Substitutions in a Nanobody Against Acyl-CoA-Binding Protein

The target is acyl-CoA-binding protein from Mycenaceae, in a sequence that may be one domain of the full protein.

Target sequence: MAKEKFEAATEIAKNLPRHASLKRSGDDALYLYGYYMQATAGDNNTPRPGASLKAKWDAWNSAKGTPKEKACTMYVERVVKILTAAGDPESKRYLAQIEAAK

Starting binder, a nanobody, with residues numbered sequentially from the first: QVQLQESGGGLVQAGGSLRLSCAASGRTSSIYIMGWFRQAPGKEREFVATIDWRDGSTYYTDSVKGRFTISRDNAKNTVYLQMNSLKPDDTAVYYCAATTEPGFFTDIEEMYDYWGQGTQVTVSS

Backbone model:
Amino acid sequence: MAKEKFEAATEIAKNLPRHASLKRSGDDALYLYGYYMQATAGDNNTPRPGASLKAKWDAWNSAKGTPKEKACTMYVERVVKILTAAGDPESKRYLAQIEAAK
Amino acid sequence: QVQLQESGGGLVQAGGSLRLSCAASGRTSSIYIMGWFRQAPGKEREFVATIDWRDGSTYYTDSVKGRFTISRDNAKNTVYLQMNSLKPDDTAVYYCAATTEPGFFTDIEEMYDYWGQGTQVTVSS
């Protein structure tokens, strides 16, 4: 359930740049990155990098301690939040795809 | 760990074509997504096109769709931007960018870790 919805949401997020009515922000991108890494790689146990890479590292590090299944849920819920706020027909189709994933 | 070098910029008349190249070196096996951004004088840098390095899927900003084509040559670690039907509004410095991690919102420049120095494209009327 959580894994299947996570996989669907990941594929949908890849296509989100093509969706003109969605509002996209660096904060959303970093949140999704952080929980994606937590879900797939687990806790961030790497040394903190220099300034140019620290935002992505900080996002992953902030998810530390979240079990992988819950990290999948956190990711999926943020994608759903973004699509729900858009509310247009294409976003509604994406929401249905996530809900139908088993 | 990844270095990017753009080439192919120049001066062209409206309606003309240019092909930009971006050669990657260093730990190129770790590249996930590559893309092009551009910055016109006095404007913020904007997304142009991306290509998924592994499956070849592409995405374009609306203003270039149908005119620009991004492609890759994995053997040469090079991405190309074929720009046709150029307009004066396409005048900008074009930057190649890459990320070595899964790309989410590939039009968001914060997700790109590596950048080239840029190449100037000037389209005269």
């Amino acid at each position: 359930m959580a894994k299947e919805k996570f996989e669907a949401a990941t594929e949908i997020a890849k296509n989100l740049p093509r969706h003109a009515s969605l509002k996209r922000s660096g904060d959303d991108a970093l949140y999704l990155y952080g929980y994606y890494m937590q879900a797939t790689a687990g806790d961030n146990n790497t040394p903190r990098p220099g300034a140019s890479l620290k935002a992505k590292w900080d996002a992953w590090n902030s998810a530390k301690g979240t079990p992988k299944e819950k990290a999948c849920t956190m990711y999926v819920e943020r994608v759903v939040k973004i699509l729900t706020a858009a509310g247009d027909p294409e976003s509604k189709r994406y929401l249905a795809q996530i809900e139908a994933a088993k | 760990q990844v270095q990017l070098q753009e080439s192919g910029g120049g001066l062209v008349q409206a309606g003309g074509s240019l092909r930009l190249s971006c050669a990657a070196s260093g730990r190129t096996s770790s590249i996930y997504i590559m893309g092009w951004f551009r910055q016109a004088p006095g404007k913020e840098r904007e997304f142009v096109a991306t290509i998924d390095w592994r499956d070849g899927s592409t995405y374009y900003t609306d203003s270039v769709k149908g005119r620009f084509t991004i492609s890759r040559d994995n053997a040469k670690n090079t991405v190309y931007l074929q720009m046709n039907s150029l307009k004066p509004d396409d005048t900008a410095v074009y930057y190649c960018a890459a990320t070595t991690e899964p790309g989410f919102f590939t039009d968001i420049e914060e997700m790109y870790d590596y950048w080239g120095q840029g190449t100037q494209v000037t389209v005269s009327s």

The structures and the effect of every sequence change described here were computed with a structure prediction model, and none was measured.

Trial 1. The starting design served as the first current lead, and the trial joined F105N + D113F, both in CDR3. In the lead, the binder's F105 packed against the target's L16, R24, D28, A29, L32 and I82, while D113 packed on L53 and formed a salt bridge with K56. The double variant is a far poorer predicted binder, so the lead did not change. Neither new side chain could be placed reliably by the model. A likely reason is a mismatch at both sites: asparagine is small and polar where a large aromatic ring had been, and phenylalanine has no charge to offer K56.

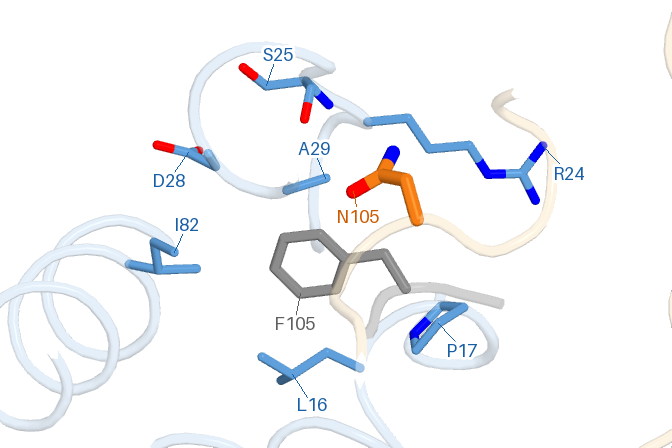
Close-up of F105N, with the old side chain in gray, the new one in orange and target residues including L16, R24, D28 and A29 in blue. Here and below, any dashes link polar atoms that lie close in one sampled model; the text counts only contacts that most of the models share.

Trial 2. The next pair was S57Q + E101I, again made on the starting design. S57, in CDR2, had no steady contact with the target. E101, in CDR3, hydrogen-bonded to and packed on the target's Y33, and formed a salt bridge with K56. Predicted affinity was essentially unchanged, and the lead stayed as it was. Q57 came only loosely near K14, N15 and R18, while I101 packed on Y33 and M37. The nonpolar contact with M37 may have made up for the lost charge pair with K56.

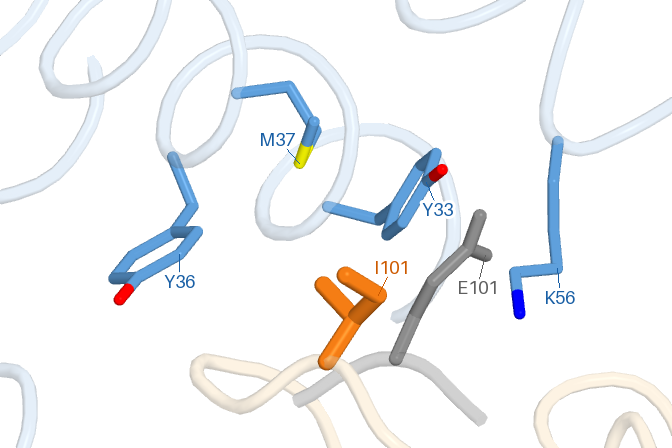
Close-up of E101I, with the target's Y33, Y36, M37 and K56.

Trial 3. Two neighbors in CDR3 were replaced together: T106P + D107L. T106 had made only slight contact with the target's P17, whereas D107 packed on P17 and R24 and formed a salt bridge with R24. The variant is predicted to bind worse, and the current lead was kept. Both new residues packed on P17, but Y59 lost its own packing there, and F105 lost its contacts with R24 and I82. Leucine carries no charge, so the lost pairing with R24 probably contributed, though the two substitutions were not tested apart.

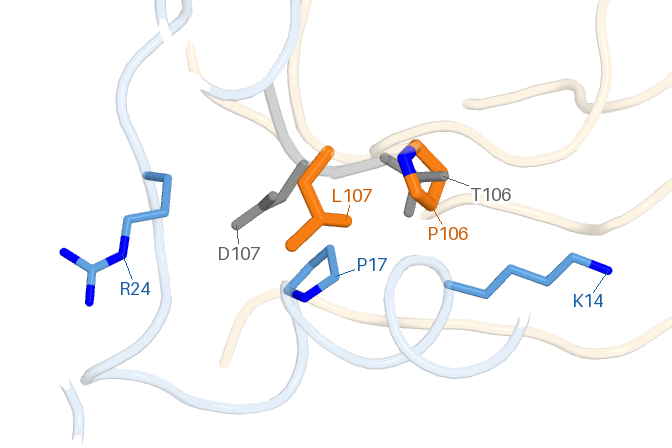
Close-up of T106P + D107L, with the target's K14, P17 and R24.

Trial 4. Here the substitutions were E101Q + P102V, side by side in CDR3. E101 still had its hydrogen bond to the target's Y33 and its salt bridge with K56, and P102 packed on Y36. Predicted affinity falls sharply, and the lead was not replaced. The model placed neither Q101 nor V102 with confidence. Glutamine cannot keep the salt bridge, but E101I had also removed it in trial 2 without clear cost, so the contacts do not explain the size of this drop.

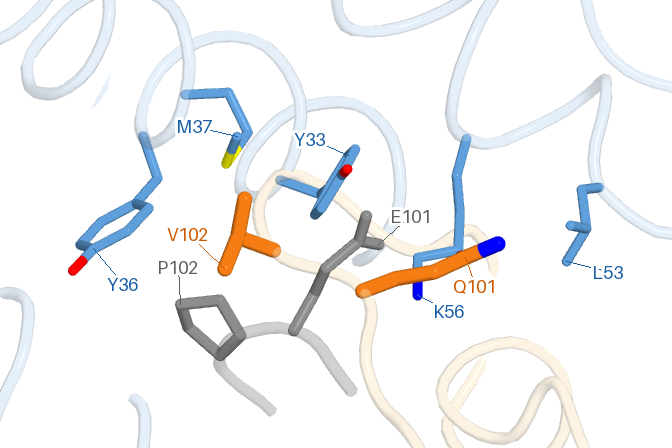
Close-up of E101Q + P102V, laid onto the earlier design's pose, with the target's Y33, Y36, M37, L53 and K56.

Trial 5. This trial paired I33R in CDR1 with T99L in CDR3. I33 had no steady contact with the target, and T99 hydrogen-bonded to K56. The variant is predicted to bind better and became the current lead, carrying both substitutions forward. R33 formed a hydrogen bond to the target's N15, while L99 made only slight contact with K56. Nearby, P102 now packed on K14, T106 packed on N15, and F105 gained a backbone-to-backbone hydrogen bond with A13. In exchange, Y59 lost its hydrogen bond to the backbone of P17 and its packing on R18, and D107 no longer packed on R24. The gain may owe something to arginine's long polar side chain reaching N15, but the pair was not separated.

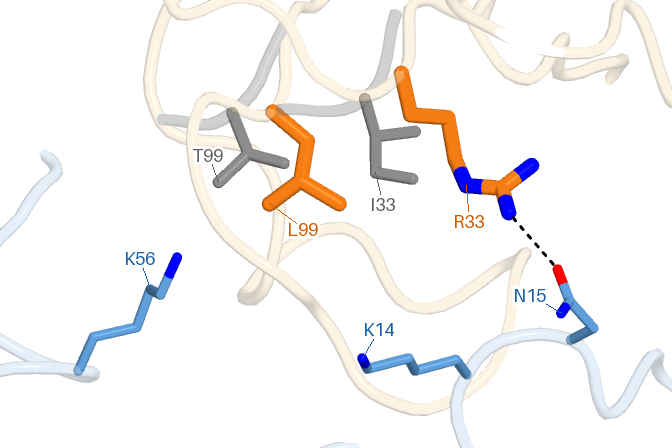
Close-up of I33R + T99L, with the target's K14, N15 and K56.

Trial 6. On the new lead, S57M was combined with P102I. S57 had no steady contact, and P102 packed on the target's K14. The result is a far poorer predicted binder, and the lead of trial 5 stood. Locally both positions gained contact: M57 packed on R18, and I102 packed on K14 and Y36. The whole pose shifted, however, and three contacts were lost: R33 with N15, E101's packing on Y33, and T106's packing on N15. Those losses may outweigh the local gains, but which substitution caused the shift is unknown.

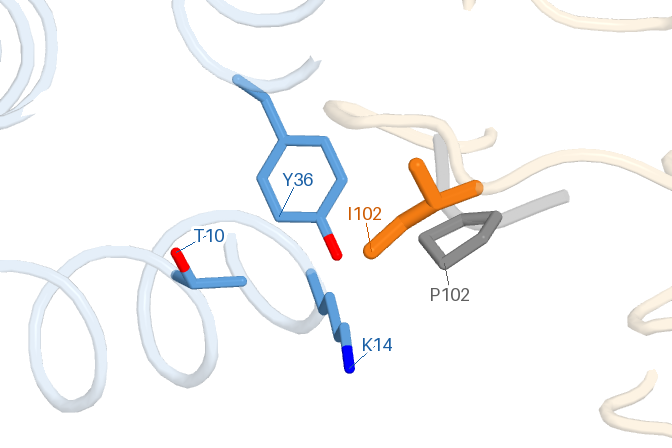
Close-up of P102I, with the target's T10, K14 and Y36.

Trial 7. T106S + D107L returned to two positions in the middle of CDR3. In the current lead, T106 packed on the target's N15 and shared a backbone-to-backbone hydrogen bond with L16, and D107 formed salt bridges with R18 and R24. The variant is predicted to bind far more weakly, so nothing was carried forward. S106 had only a slight contact with P17, and L107 packed on P17 and R24. Contacts also disappeared between R33 and N15, P102 and K14, and F104 and L32. As in trial 3, leucine offered no negative charge to the arginines, which plausibly hurt.

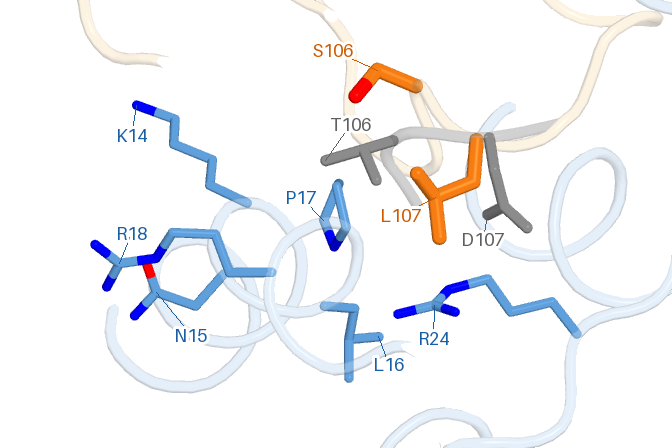
Close-up of T106S + D107L, with the target's K14, N15, L16, P17, R18 and R24.

Trial 8. The substitutions were F105Q + E110H. F105 packed on the target's L16, R24, D28, A29 and L32 and kept its backbone-to-backbone hydrogen bond with A13. E110 made only slight contact with G26, L30 and K56. A large drop in predicted affinity followed, and the current lead remained. Neither replacement settled into a position the model trusted. Glutamine is polar and lacks an aromatic ring, which probably suits L16, A29 and L32 poorly.

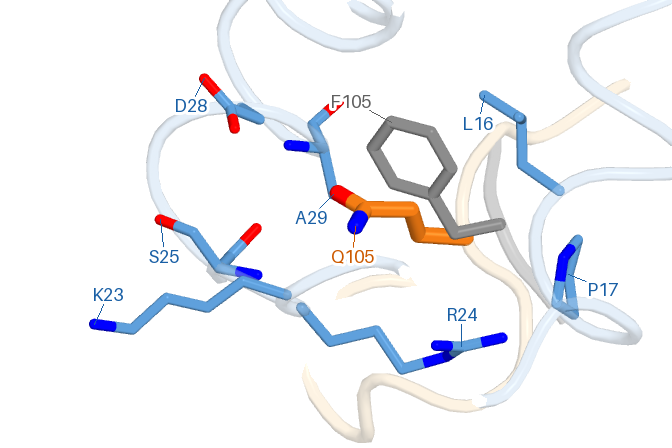
Close-up of F105Q, with target residues including L16, P17, R24, D28 and A29.

Trial 9. E101D + D107Y changed two acidic residues. E101 hydrogen-bonded to and packed on the target's Y33 and formed a salt bridge with K56, and D107 formed salt bridges with R18 and R24. The pair is predicted to bind far worse, leaving the lead in place. D101 kept the hydrogen bond and the salt bridge but not the packing, while Y107 packed on L16, P17 and R24. R33 lost its hydrogen bond to N15, P102 its packing on K14, and T106 its packing on N15. Tyrosine could touch R24 but not replace aspartate's negative charge, a probable part of the cost.

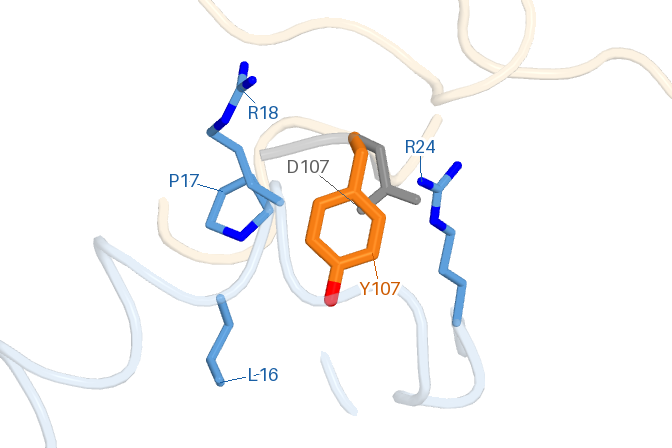
Close-up of D107Y, with the target's L16, P17, R18 and R24.

Trial 10. Next came E101L + F105V. E101 held its usual contacts with the target's Y33 and K56, and F105 packed on L16, R24, D28, A29 and L32, with its backbone bonded to that of A13. This is a much poorer predicted binder, and the lead was unchanged. L101 packed on Y33 and K56, but V105 reached only R24 and A29 and lost the backbone bond. Y59 regained its hydrogen bond to the backbone of P17 and its packing on R18, whereas R33 lost N15, P102 lost K14 and F104 lost L32. Valine is simply smaller than phenylalanine, which likely explains the thinner contact at 105.

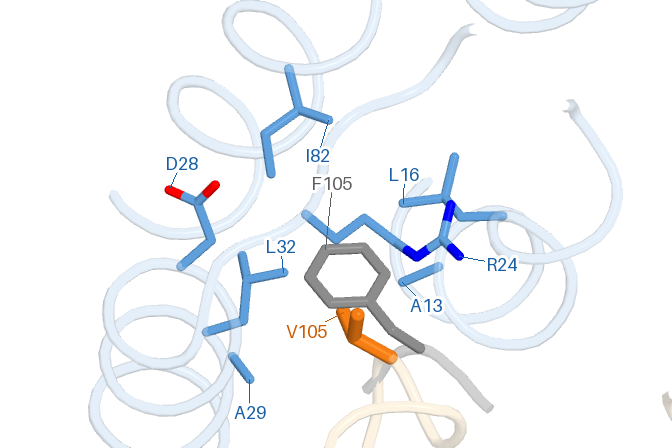
Close-up of F105V, with the target's A13, L16, R24, D28, A29, L32 and I82.

Trial 11. D107T was joined with M111W. D107 formed salt bridges with the target's R18 and R24. M111 packed on A29, L30 and Y33, and its backbone hydrogen-bonded to K56. The predicted loss of affinity is again large, and neither substitution was kept. The model could not place T107 or W111 reliably. Threonine is uncharged and cannot pair with the two arginines, a plausible contributor, though the effect of the bulky tryptophan cannot be told apart from it.

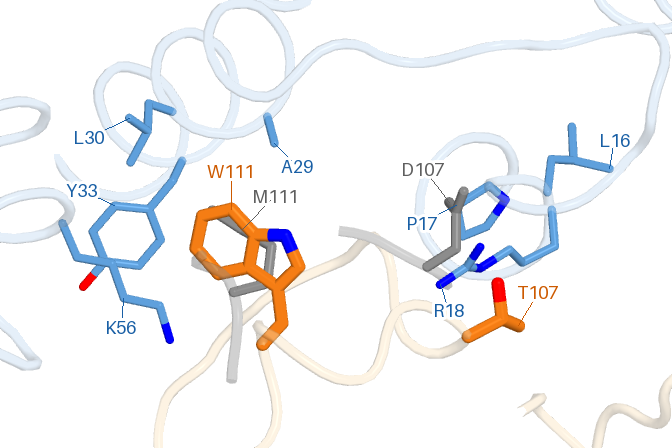
Close-up of D107T + M111W, with target residues including R18, A29, L30, Y33 and K56.

Trial 12. Y59L + L99I swapped a CDR2 tyrosine and a CDR3 leucine. In the current lead, Y59 packed on the target's P17, and L99 only grazed K56. The variant is predicted to bind about as tightly as before, and the lead was retained. L59 packed on P17 and R18, and I99 made the same slight contact as L99. F105 exchanged its backbone bond with A13 for packing on that residue, while R33 lost N15 and P102 lost K14. Leucine is nonpolar enough to keep the contact with P17, which may be why so little changed.

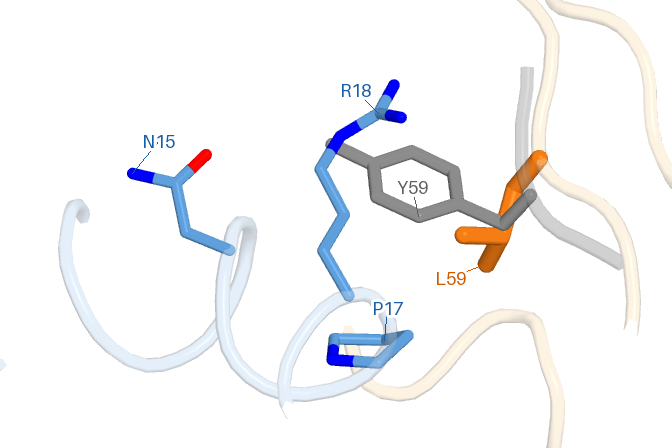
Close-up of Y59L, with the target's N15, P17 and R18.

Trial 13. P102I was tried again, this time with I108A. P102 packed on the target's K14, and I108 packed on G26 and A29. Predicted affinity rises, and the variant became the current lead with both substitutions carried forward. I102 packed on K14, Y33 and Y36, and its backbone hydrogen-bonded to K56. A108 kept only a slight contact with A29, while E110 now packed on G26. E101 lost both its packing on Y33 and its salt bridge with K56. Isoleucine's larger nonpolar side chain probably suits the two tyrosines, but trial 6 shows that P102I does not help in every combination.

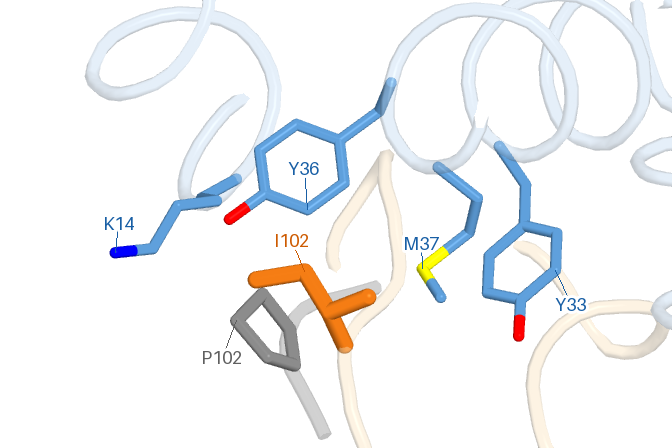
Close-up of P102I, with the target's K14, Y33, Y36 and M37.

Trial 14. On this lead, G103L was combined with F105Y. G103 made slight contact with the target's K14. F105 packed on L16, L22, D28, A29 and L32 and shared its backbone hydrogen bond with A13. The variant is predicted to bind much more weakly, so the lead held. L103 packed on Y36, but Y105 had only loose contacts with A13, K14, L16, P17 and R24. I102 lost its packing on K14 and its backbone bond to K56, and F104 lost Y75. Tyrosine keeps the ring but adds a polar hydroxyl, which may be unwelcome beside the leucines.

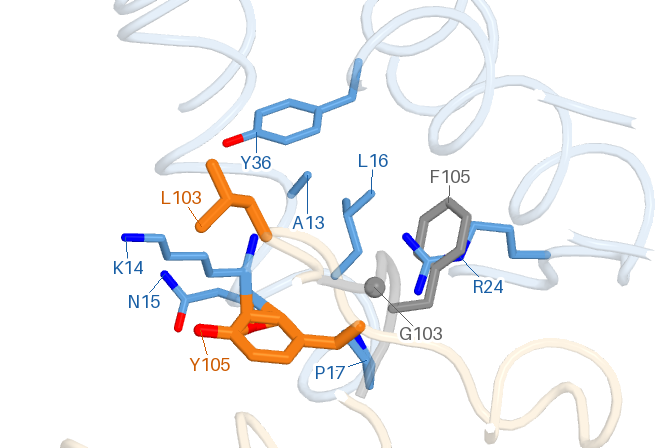
Close-up of G103L + F105Y, with target residues including A13, K14, L16, R24 and Y36.

Trial 15. Y32A in CDR1 was paired with D52S in CDR2. Y32 had only a slight contact with the target's K14. D52, which formed a salt bridge with K14 in the starting design, no longer had a steady contact in the current lead. The double variant is a better predicted binder and became the new lead, with both substitutions kept. Neither A32 nor S52 touched the target steadily. Elsewhere, F104 gained packing on T10, and D113 gained packing on K56. How the substitutions led to those gains is not clear from the contacts.

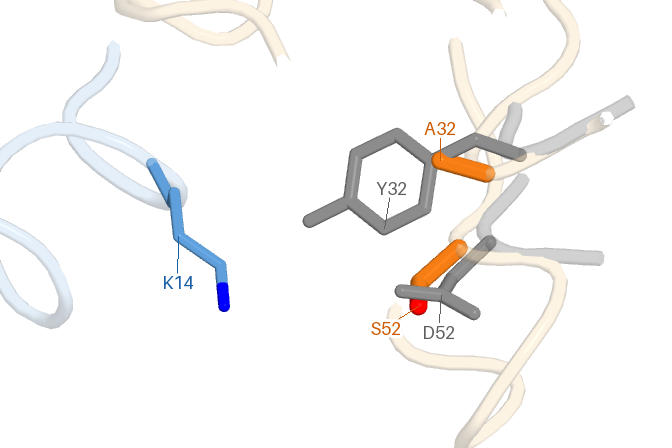
Close-up of Y32A + D52S, with the target's K14.

Trial 16. The substitutions here were F104M + D107F. F104 packed on the target's T10, A13, K14, L32, Y33, Y36 and Y75. D107 packed on R18, hydrogen-bonded to its backbone, and formed salt bridges with R18 and R24. Predicted affinity falls by a large margin, and the lead of trial 15 was kept. M104 held on to only T10, Y36 and Y75, and F107 lightly touched L16 and L22. E101 gained a hydrogen bond to Y33, but R33 lost N15 and Y59 lost its hydrogen bond to the backbone of N15. Phenylalanine cannot pair with the arginines, which probably accounts for some of the drop.

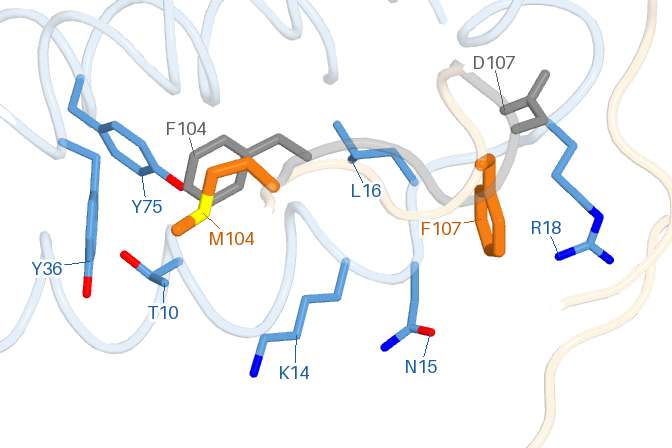
Close-up of F104M + D107F, with target residues including T10, R18, Y36 and Y75.

Trial 17. Last came G103M + D113E. G103 made slight contact with the target's K14. D113 packed on L53 and K56, formed a salt bridge with K56, and its backbone hydrogen-bonded to the target's S52. The pair is a far poorer predicted binder, and the lead was not replaced. E113 preserved every one of D113's contacts, and M103 lightly touched K14 and Y33. R33 and Y59 both lost their hydrogen bonds to N15, and I102 lost its packing on Y33. The local contacts do not explain so large a drop.

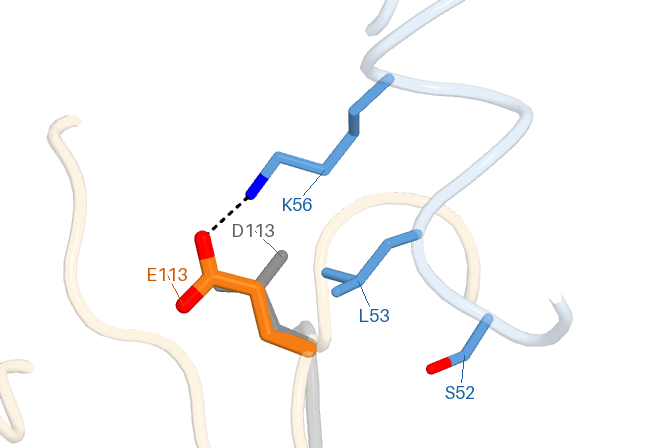
Close-up of D113E, with the target's S52, L53 and K56.

The overall best is therefore the lead from trial 15, which carries I33R, T99L, P102I, I108A, Y32A and D52S. It is predicted to bind far better than the starting design.

Final binder: QVQLQESGGGLVQAGGSLRLSCAASGRTSSIARMGWFRQAPGKEREFVATISWRDGSTYYTDSVKGRFTISRDNAKNTVYLQMNSLKPDDTAVYYCAALTEIGFFTDAEEMYDYWGQGTQVTVSS

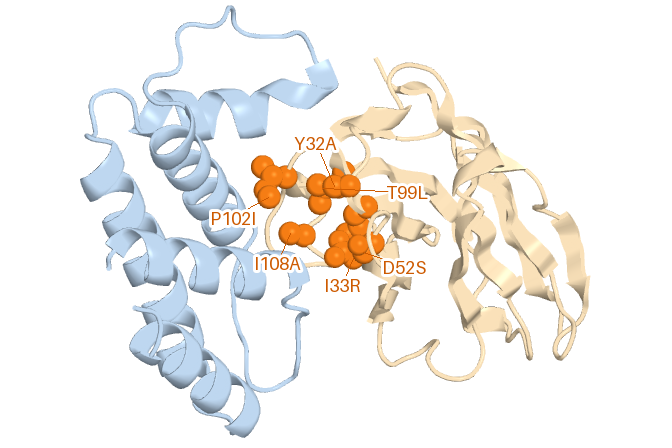
The whole final complex, with the target in pale blue, the binder in pale orange and the side chains that differ from the start as orange spheres.

What this target wants from a binder, as far as the predictions show, is mostly settled in CDR3. Position 105 favors phenylalanine, packed among L16, A29 and L32: asparagine, glutamine, valine and tyrosine all went with large predicted losses, though each had a partner. Position 107 favors aspartate, facing R18 and R24. Leucine, tyrosine, threonine and phenylalanine all did worse there, so an uncharged residue is best avoided.

Around Y33 and Y36, the predictions favor nonpolar side chains. F104 makes broad contact there, and isoleucine at 102 was part of an improvement, although it also appeared in a failed pair. Glycine at 103, methionine at 111 and aspartate at 113 are sensibly kept, but their replacements were never tested alone. E101 looks less essential, since isoleucine was tolerated there in trial 2 and the salt bridge with K56 is absent from the final design.

Outside CDR3, arginine at 33 can reach N15, yet losing that bond did not always carry a cost. Position 59 accepted leucine in place of tyrosine. Small residues at 32, 52 and 108 came with predicted gains, which suggests that not every position near the target needs a large side chain.